Side-chain replacements in a minibinder against a goldfish CD166 antigen homolog

The target site on the Ig-like V-type domain of the CD166 antigen homolog from Carassius auratus mixes exposed hydrophobic side chains with charged and polar ones across its strands and loops. A binder, here a helical protein of 84 residues, has to cover the nonpolar surface while leaving the polar groups with water or a suitable partner. All structures and binding effects described here are computed, and none is measured.

Target sequence: VGTVIGLYGETIVVPCNDGTKKPDGLIFTKWKYVKDDGSPGDLLVKQAQKDEATVSATDGYKSRVSIAANSSLLIARGSLADQRVFTCMVVSFTNLEEYSVEVKV

Starting binder sequence: SLKMKRLARAIRKRLLKNKEARKVFERILKMNPRQGMIAGPFLILIHEKGENSEEKLEKILEVAKEAVKNGEEVDEDELLEIVQ

The predicted pose of the binder on its target:
Amino acid sequence: VGTVIGLYGETIVVPCNDGTKKPDGLIFTKWKYVKDDGSPGDLLVKQAQKDEATVSATDGYKSRVSIAANSSLLIARGSLADQRVFTCMVVSFTNLEEYSVEVKV
Amino acid sequence: SLKMKRLARAIRKRLLKNKEARKVFERILKMNPRQGMIAGPFLILIHEKGENSEEKLEKILEVAKEAVKNGEEVDEDELLEIVQ
């Protein structure tokens, strides 16, 4: 729902929700976007019980995306290609929510 | 519980356009509600037009069936490996 400003060449931090609180009973967090052709752009899934996220991102994001401890999406080496809306999906045993953030570079 | 019913409703809503994934969700819920609630979010990750989507759905159903048969919880790691 919010907007963040990324700087060219620097890591862009995209908050999931406002970046403050994980729900009780979290199962996983997924980051995604929509490609230019309208097809799904999957980035990563972080299971709550795992230390590392499973990255499914394609060539353009494969080595550039990661997830912070507070569920923020980290996009290394920001560029104009990253100027888009990213969505986190937060799934727990009690709730499923999505939060979208527009990135401007 | 009411919270589980609310999550199931949300999952069903997300699966409206993916009929085959919705069928798998409902079948797992019928076998064991808890296992269905664990598997459901992963079913959302399967794209309807994605490569091997039907094979992925069949594998998830098989994993859920085996877990129920053995009195175990569905293995989330295995589910994630299947859907990606």

The first candidate changes binder Ile44, which rests on target Met89 from helix 3, to Phe. The predicted effect on binding is detrimental, and the starting design remains the running best. The variant cannot be placed on the target with confidence, so crowding by the larger ring is only a possible explanation.

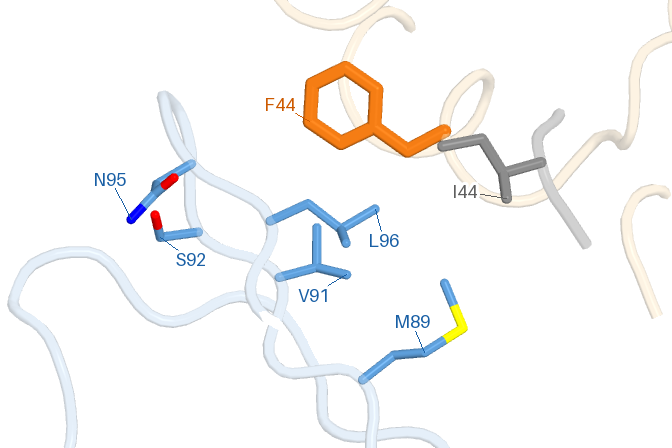
Ile44 to Phe, with the old side chain in gray, the new one in orange, and target Met89, Val91, Ser92, Asn95 and Leu96 in blue. Only one of the repeated predictions is pictured each time, with dashes for its possible hydrogen bonds; the text counts only contacts that most of the models share.

In helix 5, binder Leu80 lies against target Val45, Gln47 and Thr54, and the next candidate replaces it with Met. In short, predicted binding is far better, and this becomes the running best. Met80 touches the same residues, and its flexible, unbranched chain may fit them more comfortably. Elsewhere, binder Leu45 reaches target Val45 and binder Glu48 forms salt bridges with target Lys30 and Lys32, while binder His47 leaves target Pro40 and Asp42.

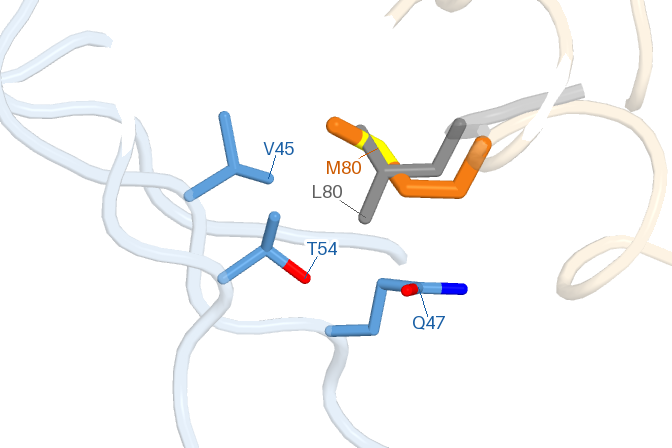
Leu80 to Met, with target Val45, Gln47 and Thr54.

Binder Phe42, in helix 3, contacts target Ile27 and Phe28. When Phe42 to Lys is introduced into the running best, modelled binding is greatly weakened. No reliable complex emerges, plausibly because a charged chain is a poor substitute for a ring on this hydrophobic patch.

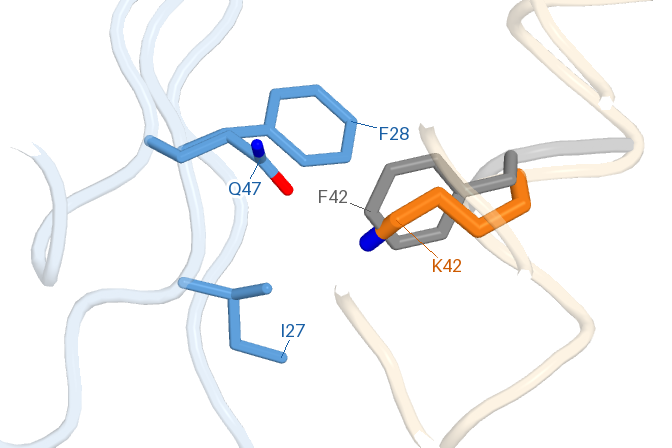
Phe42 to Lys, with target Ile27, Phe28 and Gln47.

Ala67 to Val alters a binder position in helix 4 that has no lasting contact with the target. The predicted effect is neutral, and Ala67 stays. Valine also sits away from the interface, which probably explains the indifference.

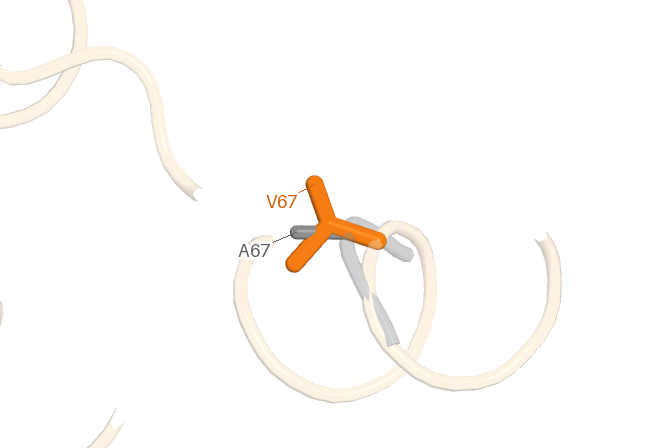
Ala67 to Val, with no target residue near enough to draw.

Lys3 to Tyr replaces a residue in binder helix 1 that leans on target Thr94. The prediction comes to little or no change, so Lys3 is retained. Tyrosine meets the same threonine, while binder Leu7 loses its contact there, and the ring appears to bring no net benefit.

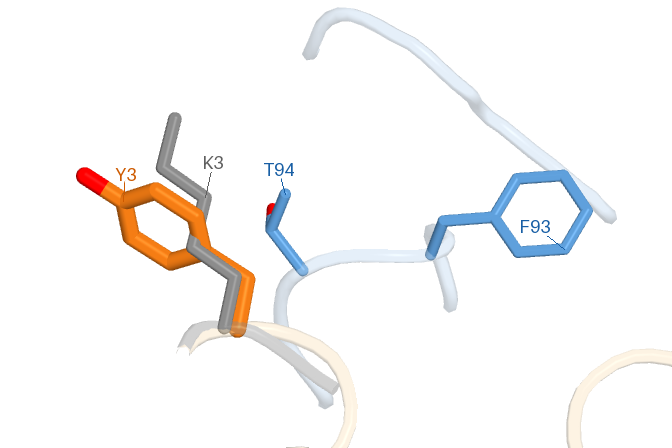
Lys3 to Tyr, with target Phe93 and Thr94.

Binder Met37, in helix 3, only grazes target Ile27 and Phe93. When Met37 to Gln is introduced, predicted binding is weakened. Glutamine makes the same marginal contacts, so these do not explain the loss, though a polar amide may be less suited to such nonpolar neighbors.

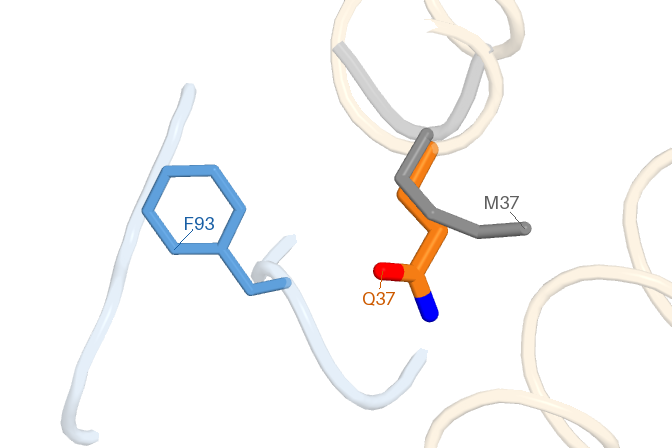
Met37 to Gln, with target Phe93.

The next candidate combines Lys3 to Tyr, Ala10 to Ser and Lys49 to Glu. In binder helix 1, Lys3 contacts target Thr94 and Ala10 brushes target Leu96, while Lys49 in helix 3 just reaches target Asp42. The joint effect on computed binding is strongly detrimental. Tyr3 and Ser10 keep those contacts, but Glu49 has no stable partner. Binder Glu48 loses its salt bridges, Leu7 leaves target Thr94, and His47 returns to target Pro40 and Asp42. Repulsion between Glu49 and target Asp42 could contribute, but that replacement is not tested alone.

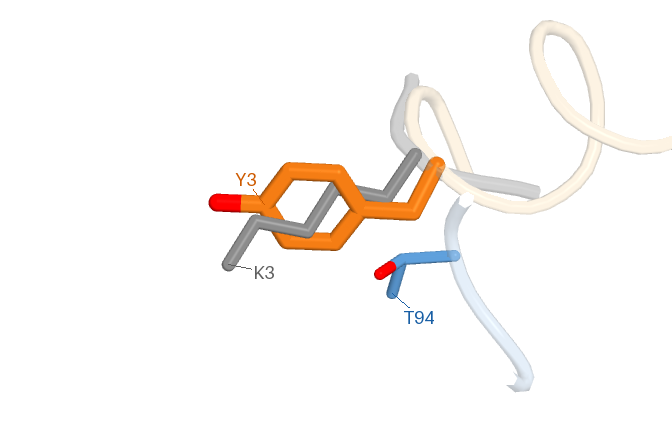
Lys3 to Tyr, with target Thr94.

Glu76 to Phe changes a residue in binder helix 5 that lightly touches target Ile27, Gln47 and Gln49. In brief, much worse binding is expected. The ring settles on target Ile27 and Phe93, while binder Met80 loses target Thr54. The new hydrophobic contact may come at the cost of shifting helix 5.

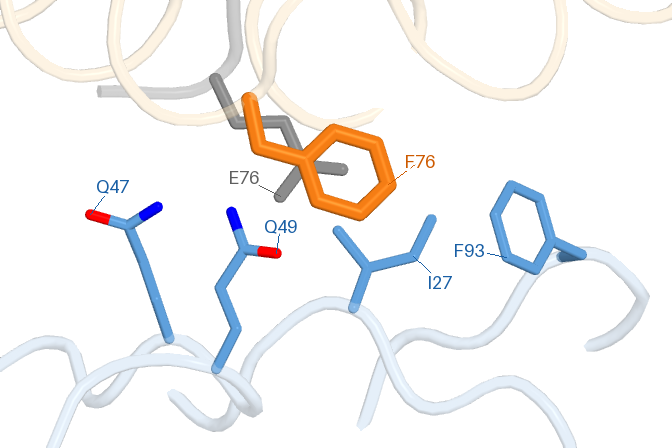
Glu76 to Phe, with target Ile27, Gln47, Gln49 and Phe93.

Pro41 to Ala, Phe42 to Tyr and Met80 to Phe are made together. In binder helix 3, Pro41 sits on target Phe28 and Val91, and Phe42 on target Ile27 and Phe28; binder Met80 covers target Val45, Gln47 and Thr54. With these replacements, predicted binding is improved, and all three enter the running best. Ala41 lies on target Ile27 and Phe28, Tyr42 keeps Phe28 and hydrogen bonds to target Gln47, and Phe80 retains the partners of methionine. Binder Arg6 gains target Asn95, and binder Leu7 gains target Val91 and a backbone hydrogen bond with Thr94. The tyrosine hydroxyl may help, but this candidate cannot separate the contributions.

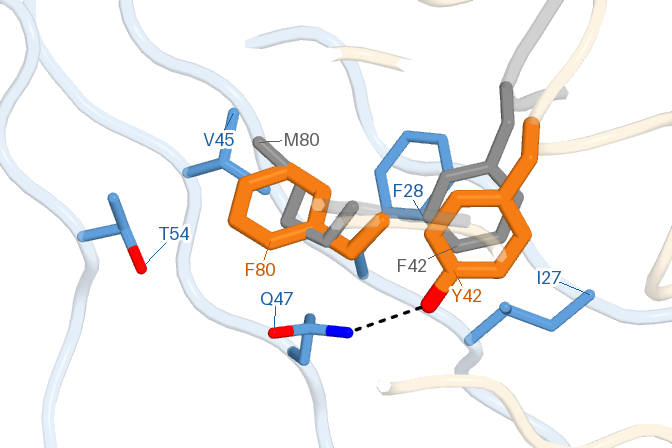
Met80 to Phe and Phe42 to Tyr, with target Ile27, Phe28, Val45, Gln47 and Thr54.

Tyr42 to Trp exchanges the binder ring that touches target Phe28 and bonds to Gln47. The modelled effect on binding is severely detrimental. Tryptophan contacts target Phe28, Val45 and Gln47 without the hydrogen bond, and binder Leu45 loses Val45. The bulkier ring may displace its neighbor as well as giving up a polar interaction.

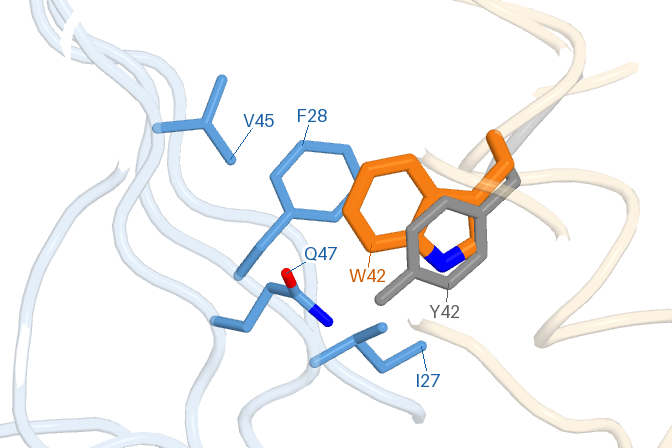
Tyr42 to Trp, with target Ile27, Phe28, Val45 and Gln47.

Leu45 to Lys alters a residue in binder helix 3 that rests against target Phe28 and Val45. Put briefly, predicted binding is far worse. Lysine gives up that packing and lies near target Lys30, and binder Ile44 loses target Met89. Lost hydrophobic cover and repulsion between positive charges are the likely causes.

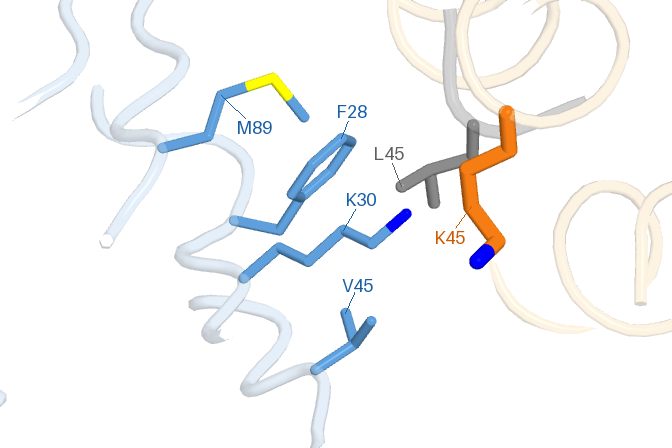
Leu45 to Lys, with target Phe28, Lys30, Val45 and Met89.

Another candidate changes binder Tyr42, the partner of target Phe28 and Gln47, to Arg. When this enters the running best, computed binding is sharply weakened, so tyrosine stays. Arginine still hydrogen bonds to Gln47 but no longer covers Phe28, suggesting that the bond cannot stand in for a well-fitting ring.

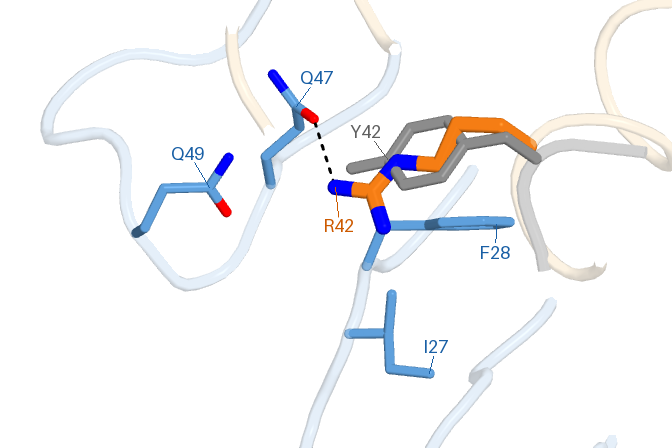
Tyr42 to Arg, with target Ile27, Phe28, Gln47 and Gln49.

Phe80 to Met revisits the binder position facing target Val45, Gln47 and Thr54. The predicted effect is favorable, and the running best now carries Met80 with Ala41 and Tyr42. Methionine keeps the same partners, again suggesting a better fit for a flexible chain. Binder Arg14 gains target Leu96 and Glu98, although it nears Lys32, and binder Leu7 loses target Val91 and the backbone bond. The earlier three-part gain therefore appears to come from position 41, 42 or both.

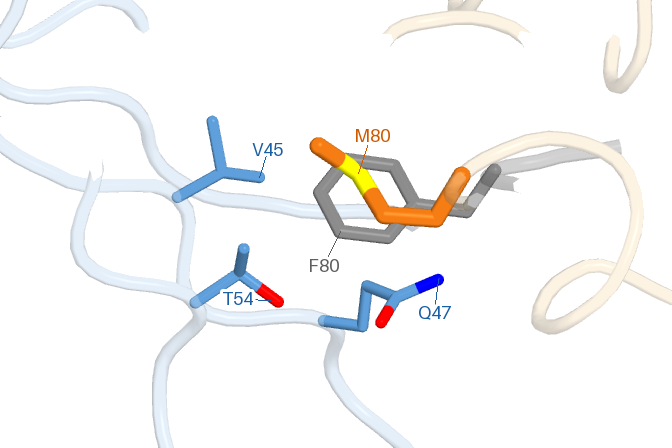
Phe80 to Met, with target Val45, Gln47 and Thr54.

Leu7 to Tyr replaces a residue in binder helix 1 that contacts target Phe93 and Asn95. The expectation, in short, is worse binding. Tyrosine touches target Val91, Phe93 and Thr94, and neither it nor binder Arg6 holds Asn95. The larger side chain may change how the helix sits against this loop.

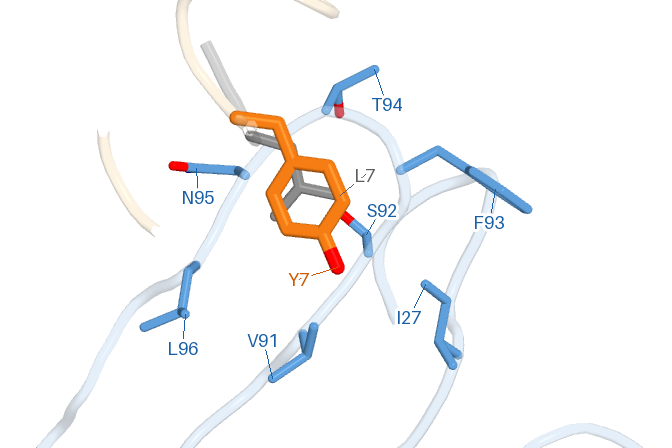
Leu7 to Tyr, with target residues including Val91, Phe93, Thr94 and Asn95.

Binder Gln35, in helix 3, makes no persistent target contact. When Gln35 to Leu is introduced, predicted binding is left essentially unchanged, and Gln35 is kept. Leucine finds no partner either, so its hydrophobic surface presumably goes unused.

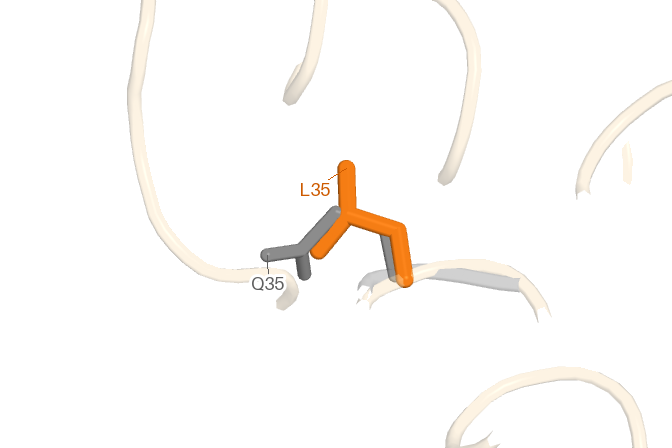
Gln35 to Leu, with no target residue near enough to draw.

Arg34 to Pro, Ile44 to Val and Leu45 to Phe are combined in binder helix 3. Arg34 contacts target Phe93, Ile44 contacts target Met89, and Leu45 spans target Phe28, Lys30 and Val45. Their effect on predicted binding is highly detrimental. Pro34 only skims Phe93, Val44 keeps Met89, and Phe45 adds Met89 to the leucine's partners, while binder Ala41 loses target Ile27. Proline may disturb the helix or phenylalanine may crowd the interface, but no single replacement can be blamed.

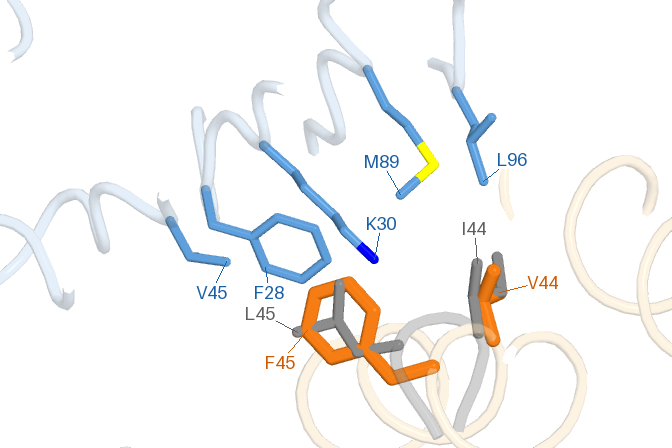
Leu45 to Phe and Ile44 to Val, with target Phe28, Lys30, Val45, Met89 and Leu96.

The best design overall carries Pro41 to Ala, Phe42 to Tyr and Leu80 to Met. It is predicted to bind far better than the starting design, and its interface is modelled with confidence.

Final binder sequence: SLKMKRLARAIRKRLLKNKEARKVFERILKMNPRQGMIAGAYLILIHEKGENSEEKLEKILEVAKEAVKNGEEVDEDELMEIVQ

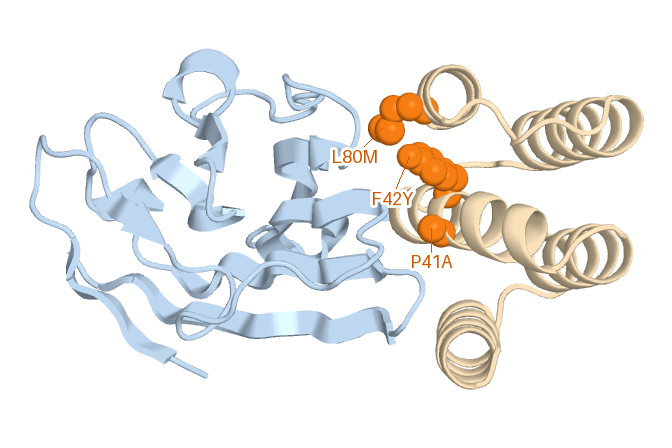
The final complex, with the target in pale blue, the binder in pale orange, and the side chains that differ from the start as orange spheres.

For this target, the predictions favor a closely fitted hydrophobic face on binder helix 3. Ala41 and Tyr42, supported as a pair, cover target Ile27 and Phe28 and hydrogen bond to Gln47. Beside them, aliphatic Ile44 meets target Met89, and Leu45 meets target Phe28 and Val45. At binder position 80, flexible methionine is preferred to leucine or phenylalanine against target Val45, Gln47 and Thr54. Nonpolar binder Leu7, Met37 and Ile38 gather around target Phe93. Salt bridges complete the modelled interface, from binder Glu48 to target Lys30 and Lys32, binder Arg14 to target Glu98, and binder Asp77 to target Lys50.

The predictions disfavor positive charge at binder positions 42 and 45, tryptophan at 42, glutamine at 37, and the aromatic rings tried at 7, 44 and 76. Added hydrophobic bulk away from the interface, at 35 or 67, brings no expected gain.